# Mutating a nanobody against a Myxococcota ABM domain protein

The target is an ABM domain-containing protein from Myxococcota.

Target sequence: MANMVIAVYRPREGHEARLLEVVREHVPALRRLGLATARPPVVLRAKDGSLLEIFEWVSAEAVEKAHHHPEVQKLWARFEEVCEWTPLGALEEAKVPFSHFDLVEF

Starting nanobody, numbered sequentially like the target: QVQLVESGGGLVQPGGSLRLSCAASRSLENFLSIGWYRQAPGKERESVASHLFFDYIKYADSVKGRFTISRDNAKNTVYLQMNSLKPEDTAVYYCTTKGQSGKGSSWGQGTQVTVSS

The two are predicted to dock like this:
Amino acid sequence: MANMVIAVYRPREGHEARLLEVVREHVPALRRLGLATARPPVVLRAKDGSLLEIFEWVSAEAVEKAHHHPEVQKLWARFEEVCEWTPLGALEEAKVPFSHFDLVEF
Amino acid sequence: QVQLVESGGGLVQPGGSLRLSCAASRSLENFLSIGWYRQAPGKERESVASHLFFDYIKYADSVKGRFTISRDNAKNTVYLQMNSLKPEDTAVYYCTTKGQSGKGSSWGQGTQVTVSS
């Protein structure tokens, strides 16, 4: 069953542009490998510079396949170099009823 | 570096239940994955339950439907609920985590579970 997720990436200092490059490549790579659906991702920027990536996995099995796929492992290693994953609730936007974000387009 | 301490092991009869706890020295919200492994005497360590990146939860076939991994972020604690225990579940159980920032896996020192009449 397909599943929507929100990933939050807090860029490491000085790596903001590199994070954008990795995010630009992320869902297209997953889609090419048959792991993400054709639904376009939504990418948002929070006030603290974090990026939110909202996208859809094809299935729970696709997530498992991603963990063992060499191309995905290399891509996720690039994320580790340039950002930290943080809880959605850590964002200031998560503390108010009407959250506003900037849309990121590639 | 995170320190992990397992507890809750013990002696239990077949069909019984135990809940293992793994206390982490740092917030669990920042870990990419958390898992439970076990090792019986003379056997290789095997994965029992894993909570992987993007919240994929995987169980070993031998424990599906009987064991449940869970977490309480407020207490920095991971749990393994073990129901319908069998003698084959006898082992030392270890929890492990993968953090961010290039650190390798962290492991606890283990807790013994013995299932015997």
């Amino acid at each position: 069953m397909a599943n929507m997720v929100i990933a939050v990436y807090r860029p490491r200092e000085g790596h903001e542009a590199r994070l954008l490059e990795v995010v630009r490549e992320h869902v297209p790579a997953l889609r090419r490998l048959g792991l993400a659906t054709a639904r376009p991702p939504v990418v948002l920027r929070a006030k603290d510079g974090s990026l939110l990536e909202i996208f859809e996995w094809v299935s729970a099995e696709a997530v498992e396949k991603a963990h063992h796929h060499p191309e995905v492992q290399k891509l996720w290693a690039r994320f580790e170099e340039v950002c930290e994953w943080t809880p959605l609730g850590a964002l200031e936007e998560a503390k108010v009823p009407f959250s506003h974000f900037d849309l990121v387009e590639f | 570096q995170v320190q992990l301490v397992e507890s809750g092991g013990g002696l239990v009869q077949p069909g019984g239940s135990l809940r293992l706890s793994c206390a982490a020295s740092r917030s669990l919200e920042n870990f990419l994955s958390i898992g439970w492994y076990r090792q019986a005497p003379g056997k290789e360590r095997e994965s029992v339950a894993s909570h992987l990146f993007f919240d994929y939860i995987k169980y070993a076939d031998s424990v599906k439907g009987r064991f449940t991994i869970s977490r309480d972020n407020a207490k920095n604690t991971v749990y393994l609920q073990m129901n319908s225990l069998k003698p084959e579940d006898t082992a030392v159980y270890y929890c492990t985590t993968k953090g961010q920032s290039g650190k390798g896996s962290s492991w606890g020192q283990g807790t013994q579970v013995t299932v015997s009449s």

All structures and binding effects here were computed, and none were measured.

## CDR2 and the loops on either side

The first mutant was N30R+Y56R+K98G. In the binder, N30 (CDR1) grazed target P87, Y56 (CDR2) packed against and hydrogen bonded to target E64, and K98 (CDR3) formed a salt bridge with target E80. Predicted binding was far weaker than for the starting design, and no reliable pose emerged. Giving up an aromatic contact and a charge pair together may have been too costly.

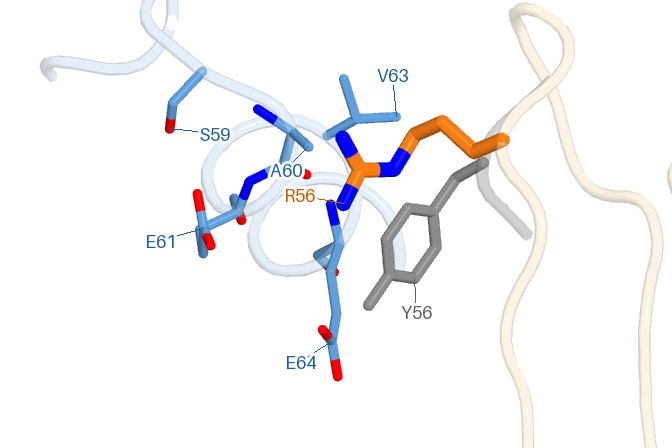
Y56R, overlaid on the earlier pose near target V63 and E64, with the old side chain gray, the new one orange and target residues blue. Here and below, any dashes link polar atoms that lie close in one sampled model; the text counts only contacts that most of the models share.

Next came F53L+Y56D, again from the start. Besides Y56, this changed CDR2's F53, which lay against target H67, W76 and W85 and hydrogen bonded to H67 through its backbone. The mutant scored far below the start and could not be placed with confidence. An aspartate beside target E64 could plausibly be repelled.

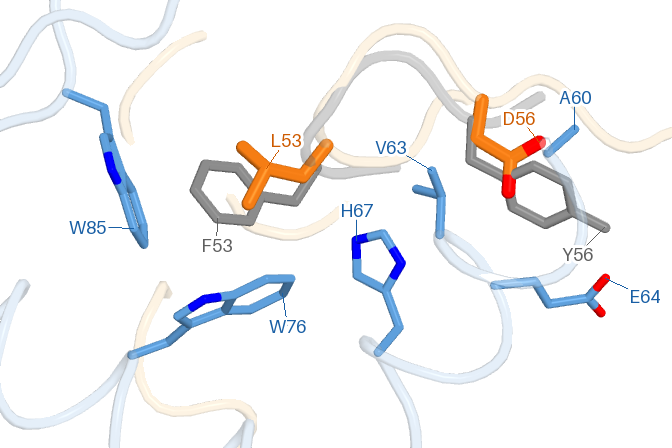
F53L and Y56D near target E64, H67, W76 and W85.

E29L+S101Q changed a CDR1 residue resting on target P87 and a CDR3 residue just brushing target R12. Predicted affinity was lower. The pose was uncertain, and these modest contacts offered no clear explanation.

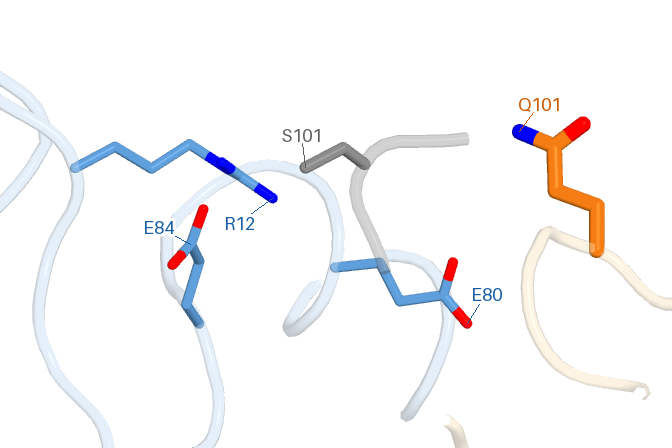
S101Q, overlaid on the earlier pose near target R12, E80 and E84.

N30S+Y56H+K58R revisited the binder's contacts with target P87 and E64, and also changed K58, a CDR2 residue with no consistent partner. The combination was expected to hurt, and its binding mode was unresolved. Histidine is aromatic, but may not have matched tyrosine's reach toward target E64.

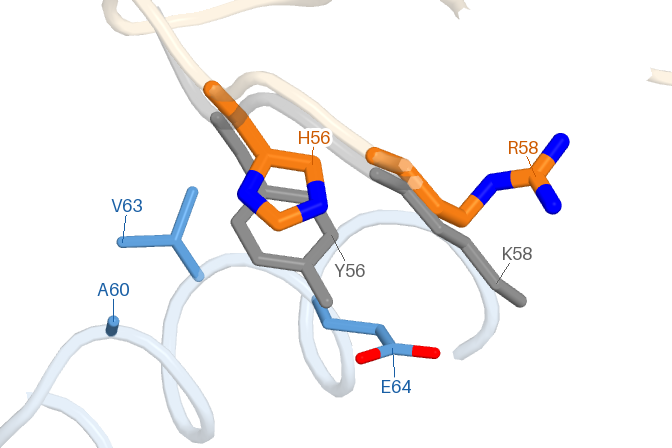
Y56H and K58R, overlaid on the earlier pose near target A60, V63 and E64.

In I34M+F53L+Q100A, CDR1's I34 had no lasting target contact, while F53 sat against the target's histidine and tryptophans. Q100, in CDR3, packed against target E84 and W85 and hydrogen bonded to the W85 backbone. This mutant scored below the start, without a dependable pose. Alanine could not make that side-chain hydrogen bond, which may have contributed.

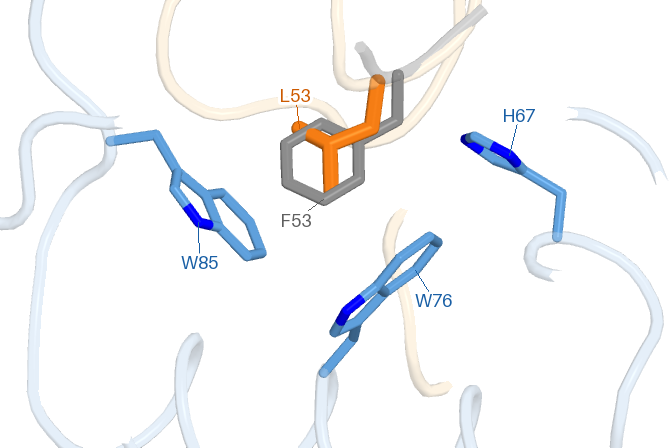
F53L beside target H67, W76 and W85.

E29S+N30S+Q100A shortened both binder residues near target P87, along with the glutamine on target E84 and W85. It was expected to be a weaker binder. No convincing pose was found, though less contact along this edge of the site was a possible cause. The start remained the working design.

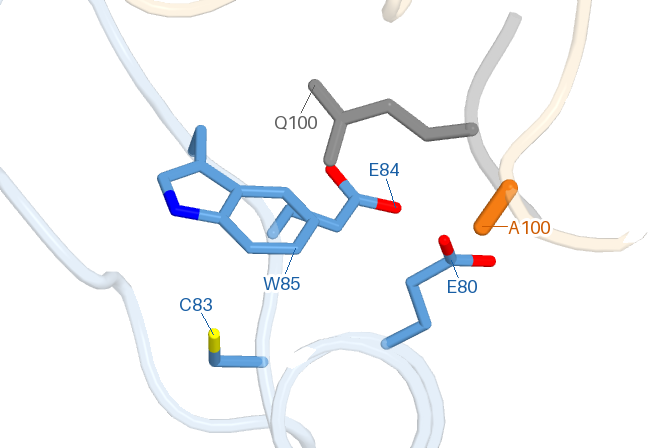
Q100A, overlaid on the earlier pose near target E80, E84 and W85.

## The aromatic patch around target W76

N30S+F53Y+F54Y combined the serine near target P87 with a hydroxyl on each CDR2 phenylalanine. F53 had covered target H67, W76 and W85, while F54 had nestled among V5, A7, F55 and W57 on the target's strands and helical W76. Predicted affinity was higher, and this became the working design.

Y53 kept the backbone bond and tryptophan contacts and added a hydrogen bond to target E80. Y54 held the same pocket, apart from target A7, and S30 had no regular partner. The tyrosines probably preserved the nonpolar packing while offering polar tips, though no mutation was tested alone.

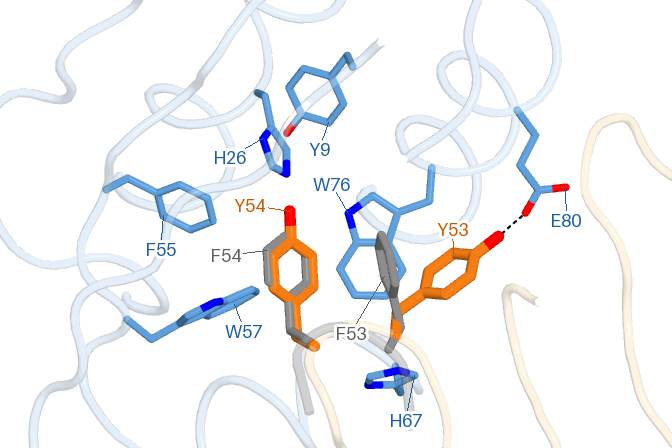
F53Y and F54Y among target Y9, F55, W57, H67, W76 and E80.

L52N+Q100H replaced the CDR2 leucine lying against target H67 and the glutamine that had reached target W85. It scored far below the working design, with no trustworthy pose. A small polar asparagine may have covered the histidine ring poorly, although Q100H could also have been responsible.

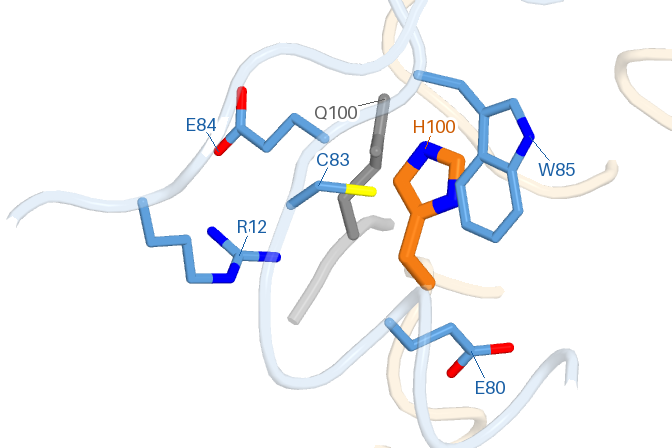
Q100H, overlaid on the earlier pose near target E80, E84 and W85.

Y53W+Y56D altered the tyrosine touching target W76, W85 and E80, and the one now packed against target E64 and H67. Predicted binding was much weaker, and the complex was poorly defined. Tryptophan may have been too bulky between the target's rings, and aspartate again put an acid near E64.

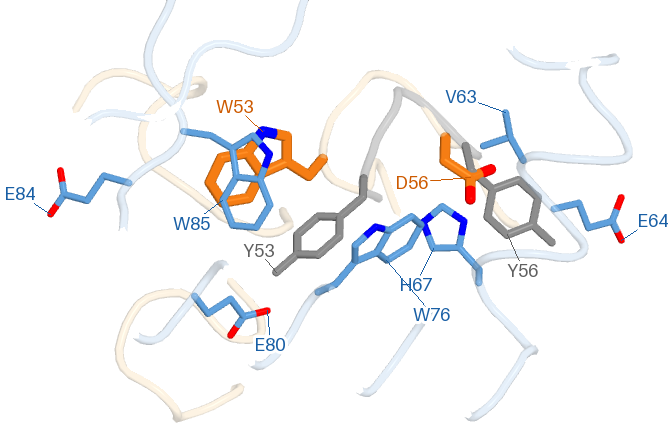
Y53W and Y56D, overlaid on the earlier pose near target E64, H67, W76 and W85.

L32F+Y53L enlarged a CDR1 leucine touching target E80 and W85 and shrank the tyrosine that hydrogen bonded to E80. The pair was expected to help, and both mutations were carried forward.

F32 reached target H67, W76 and W85, while L53 kept the backbone bond and tryptophan packing. Binder Y54 regained target A7, and Q100 moved from target E84 and W85 to Q73 and W76. Neither position 53 nor K98 still bonded to target E80. Leucine 53 had appeared in two lower-scoring mutants, so its effect seemed to depend on context. Here the new ring at 32 may have complemented it.

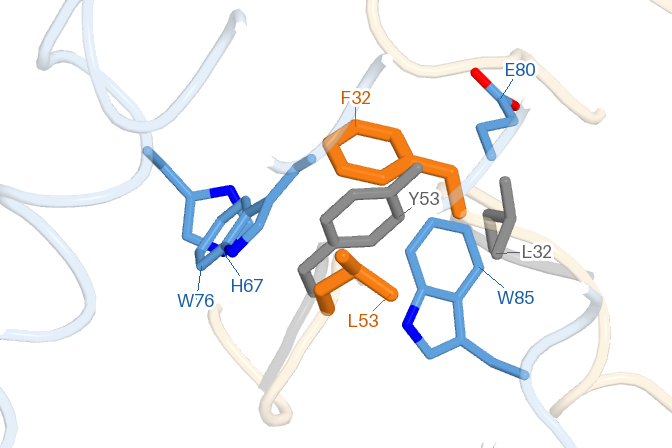
L32F and Y53L beside target H67, W76, E80 and W85.

## CDR3, target E80 and the edges of the site

K98I+G99R changed adjacent CDR3 residues: K98 no longer had a stable partner, and G99 only skimmed target E80. The mutant scored above the working design and replaced it.

R99 packed against target E80 and formed a salt bridge with it, while I98 made only glancing contact. Q100 left target Q73 and picked up E80. In CDR1, S30 gained a hydrogen bond to target E84, and F31 paired backbone to backbone with target W85. Moving the positive charge along by one residue probably let it reach the acid again.

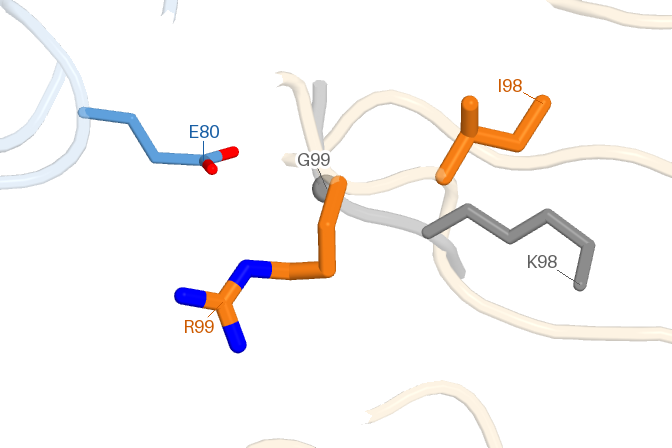
K98I and G99R beside target E80.

Y56Q+S101K replaced the ring on target E64 and H67, and a serine that now hydrogen bonded to target E80 through its backbone. Predicted affinity was far lower, and the pose was unreliable. Glutamine can form hydrogen bonds but lacks tyrosine's broad face, which may have mattered against the helix.

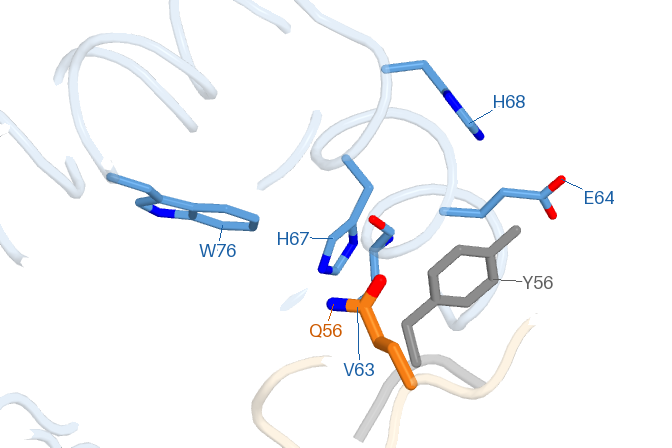
Y56Q, overlaid on the earlier pose near target E64, H67 and H68.

In S30R+L53A, the serine had hydrogen bonded to target R10 and E84, and the leucine had rested on target W76 and W85. This was expected to be a weaker binder.

R30 formed a salt bridge with target E84 but sat close to the positive R10. A53 kept the backbone bond to target H67 and lost the tryptophan packing. Binder F31's backbone pairing disappeared, as did a hydrogen bond from Y54 to target Y9. Charge repulsion and lost packing likely outweighed the new salt bridge.

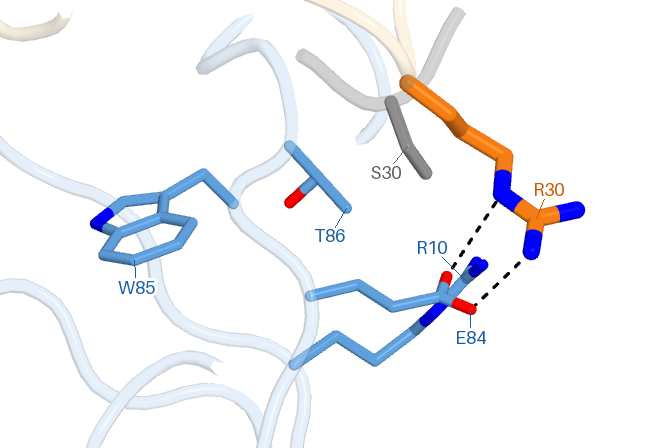
S30R near target R10, E84, W85 and T86.

E29N+Y56S shortened the residue on target P87 and removed the ring from target E64 and H67. It scored far below the working design and had no well-defined pose. Serine offered a hydroxyl without the ring, again suggesting that tyrosine's size mattered.

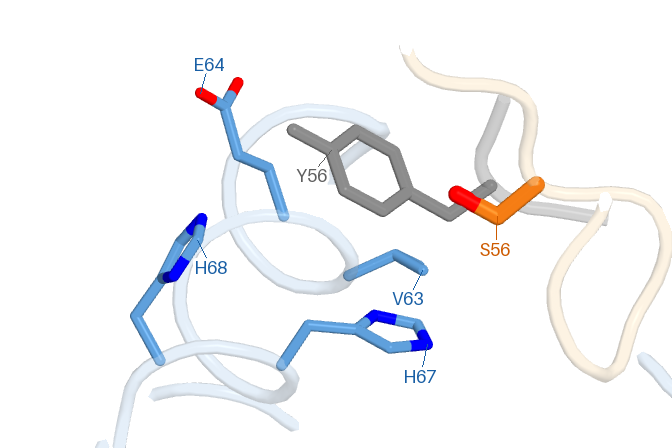
Y56S, overlaid on the earlier pose near target E64, H67 and H68.

L52I+S101L changed the leucine against target H67 and the serine whose backbone bonded to target E80. Predicted binding was much weaker, with no credible placement. Isoleucine's branching near the backbone or extra bulk at 101 might have disturbed the loops, but the contacts did not settle this.

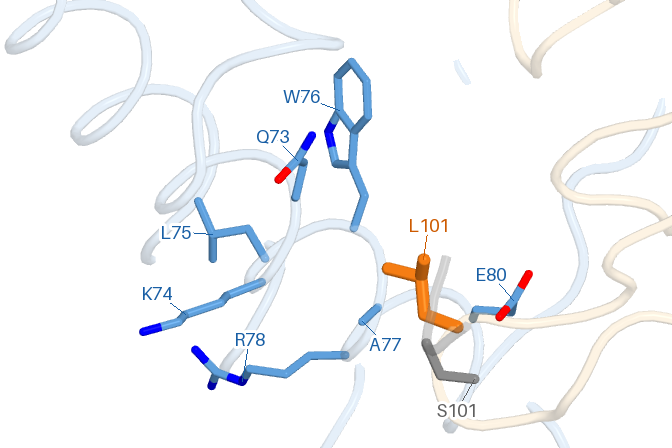
S101L, overlaid on the earlier pose near target Q73, W76, A77 and E80.

## The strand pocket and CDR1

Y54L+R99K altered the tyrosine that filled the pocket of target V5, A7, F55, W57 and W76 and bonded to Y9, plus the arginine paired with target E80. The pair was expected to hurt badly.

L54 touched target W57, V63 and W76 but lost V5, A7, F55 and Y9. K99 hardly reached target E80 and made no salt bridge. Keeping hydrophobicity and charge was apparently insufficient without the original shapes.

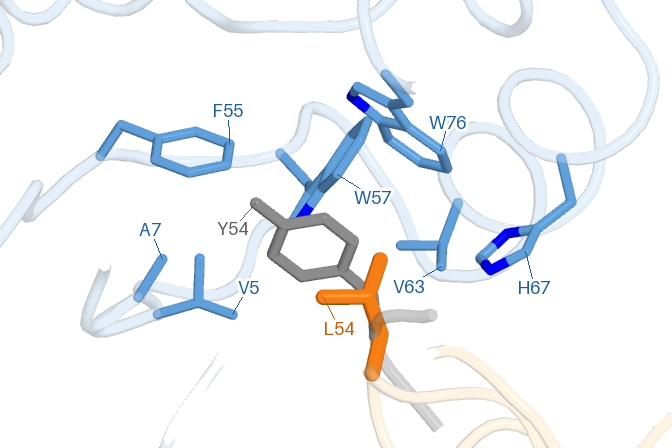
Y54L among target V5, A7, F55, W57, V63 and W76.

Y54R+S101H changed the same pocket tyrosine together with the serine beside target E80. Predicted affinity was far lower, and the model gave no firm pose. Burying a charge in this largely nonpolar pocket would probably be costly, though the histidine may have contributed.

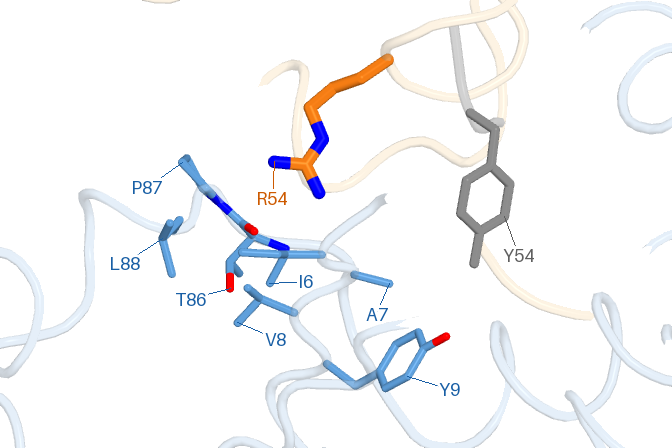
Y54R, overlaid on the earlier pose near target A7, Y9 and P87.

S30G+F31M changed the serine bonded to target R10 and E84 and the phenylalanine whose backbone paired with target W85. It scored below the working design.

G30 only brushed target E84 and W85, and M31 had no persistent contact. Binder F32 picked up target W85 and T86, but Y54 lost its bond to target Y9. Glycine's flexibility and missing hydroxyl may have loosened CDR1 from the strand.

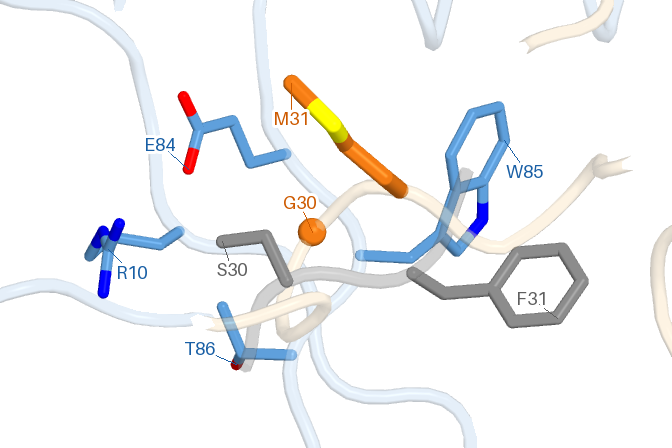
S30G and F31M near target R10, E84, W85 and T86.

## What this target wants from a binder

The best design overall was the working design after K98I+G99R. It carried N30S+L32F+F53L+F54Y+K98I+G99R, scored far above the start and had a confidently predicted interface.

Final sequence: QVQLVESGGGLVQPGGSLRLSCAASRSLESFFSIGWYRQAPGKERESVASHLLYDYIKYADSVKGRFTISRDNAKNTVYLQMNSLKPEDTAVYYCTTIRQSGKGSSWGQGTQVTVSS

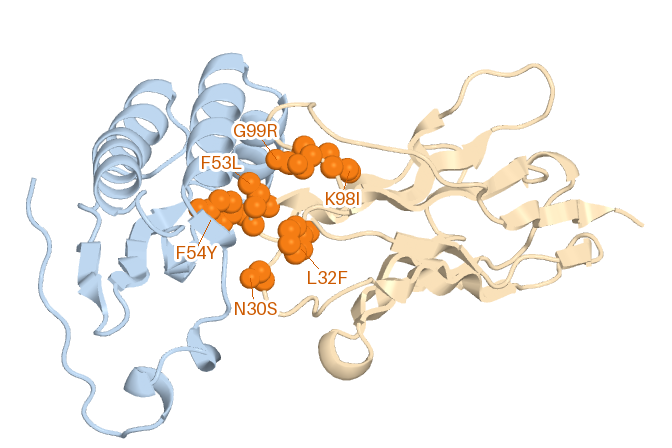
The final complex, with the target pale blue, the binder pale orange and side chains that differ from the start as orange spheres.

The predictions favored a nonpolar core built on CDR2. Binder position 54 suited an aromatic ring in the pocket of target V5, A7, F55, W57 and W76, with tyrosine also bonding to Y9. Position 53 suited a medium-sized hydrophobic side chain against target W76 and W85, with its backbone bonded to H67. Leucine worked there alongside F32, although F32 was not a steady contact in the final model. L52 and Y56 covered target H67 and E64, and every mutant replacing either scored lower.

Around that core, the models favored well-placed polar groups. Binder R99 paired with target E80, supported by backbone bonds from Q100 and S101. A small, neutral S30 bridged target R10 and E84, F31's backbone paired with target W85, and E29 rested on target P87.

The predictions argued against an acid near target E64, a positive charge near target R10, a charged or nonaromatic residue at binder position 54, alanine or tryptophan at 53, lysine at 99, and larger side chains at 101. Since every mutant combined mutations, these single-position preferences remain inferences.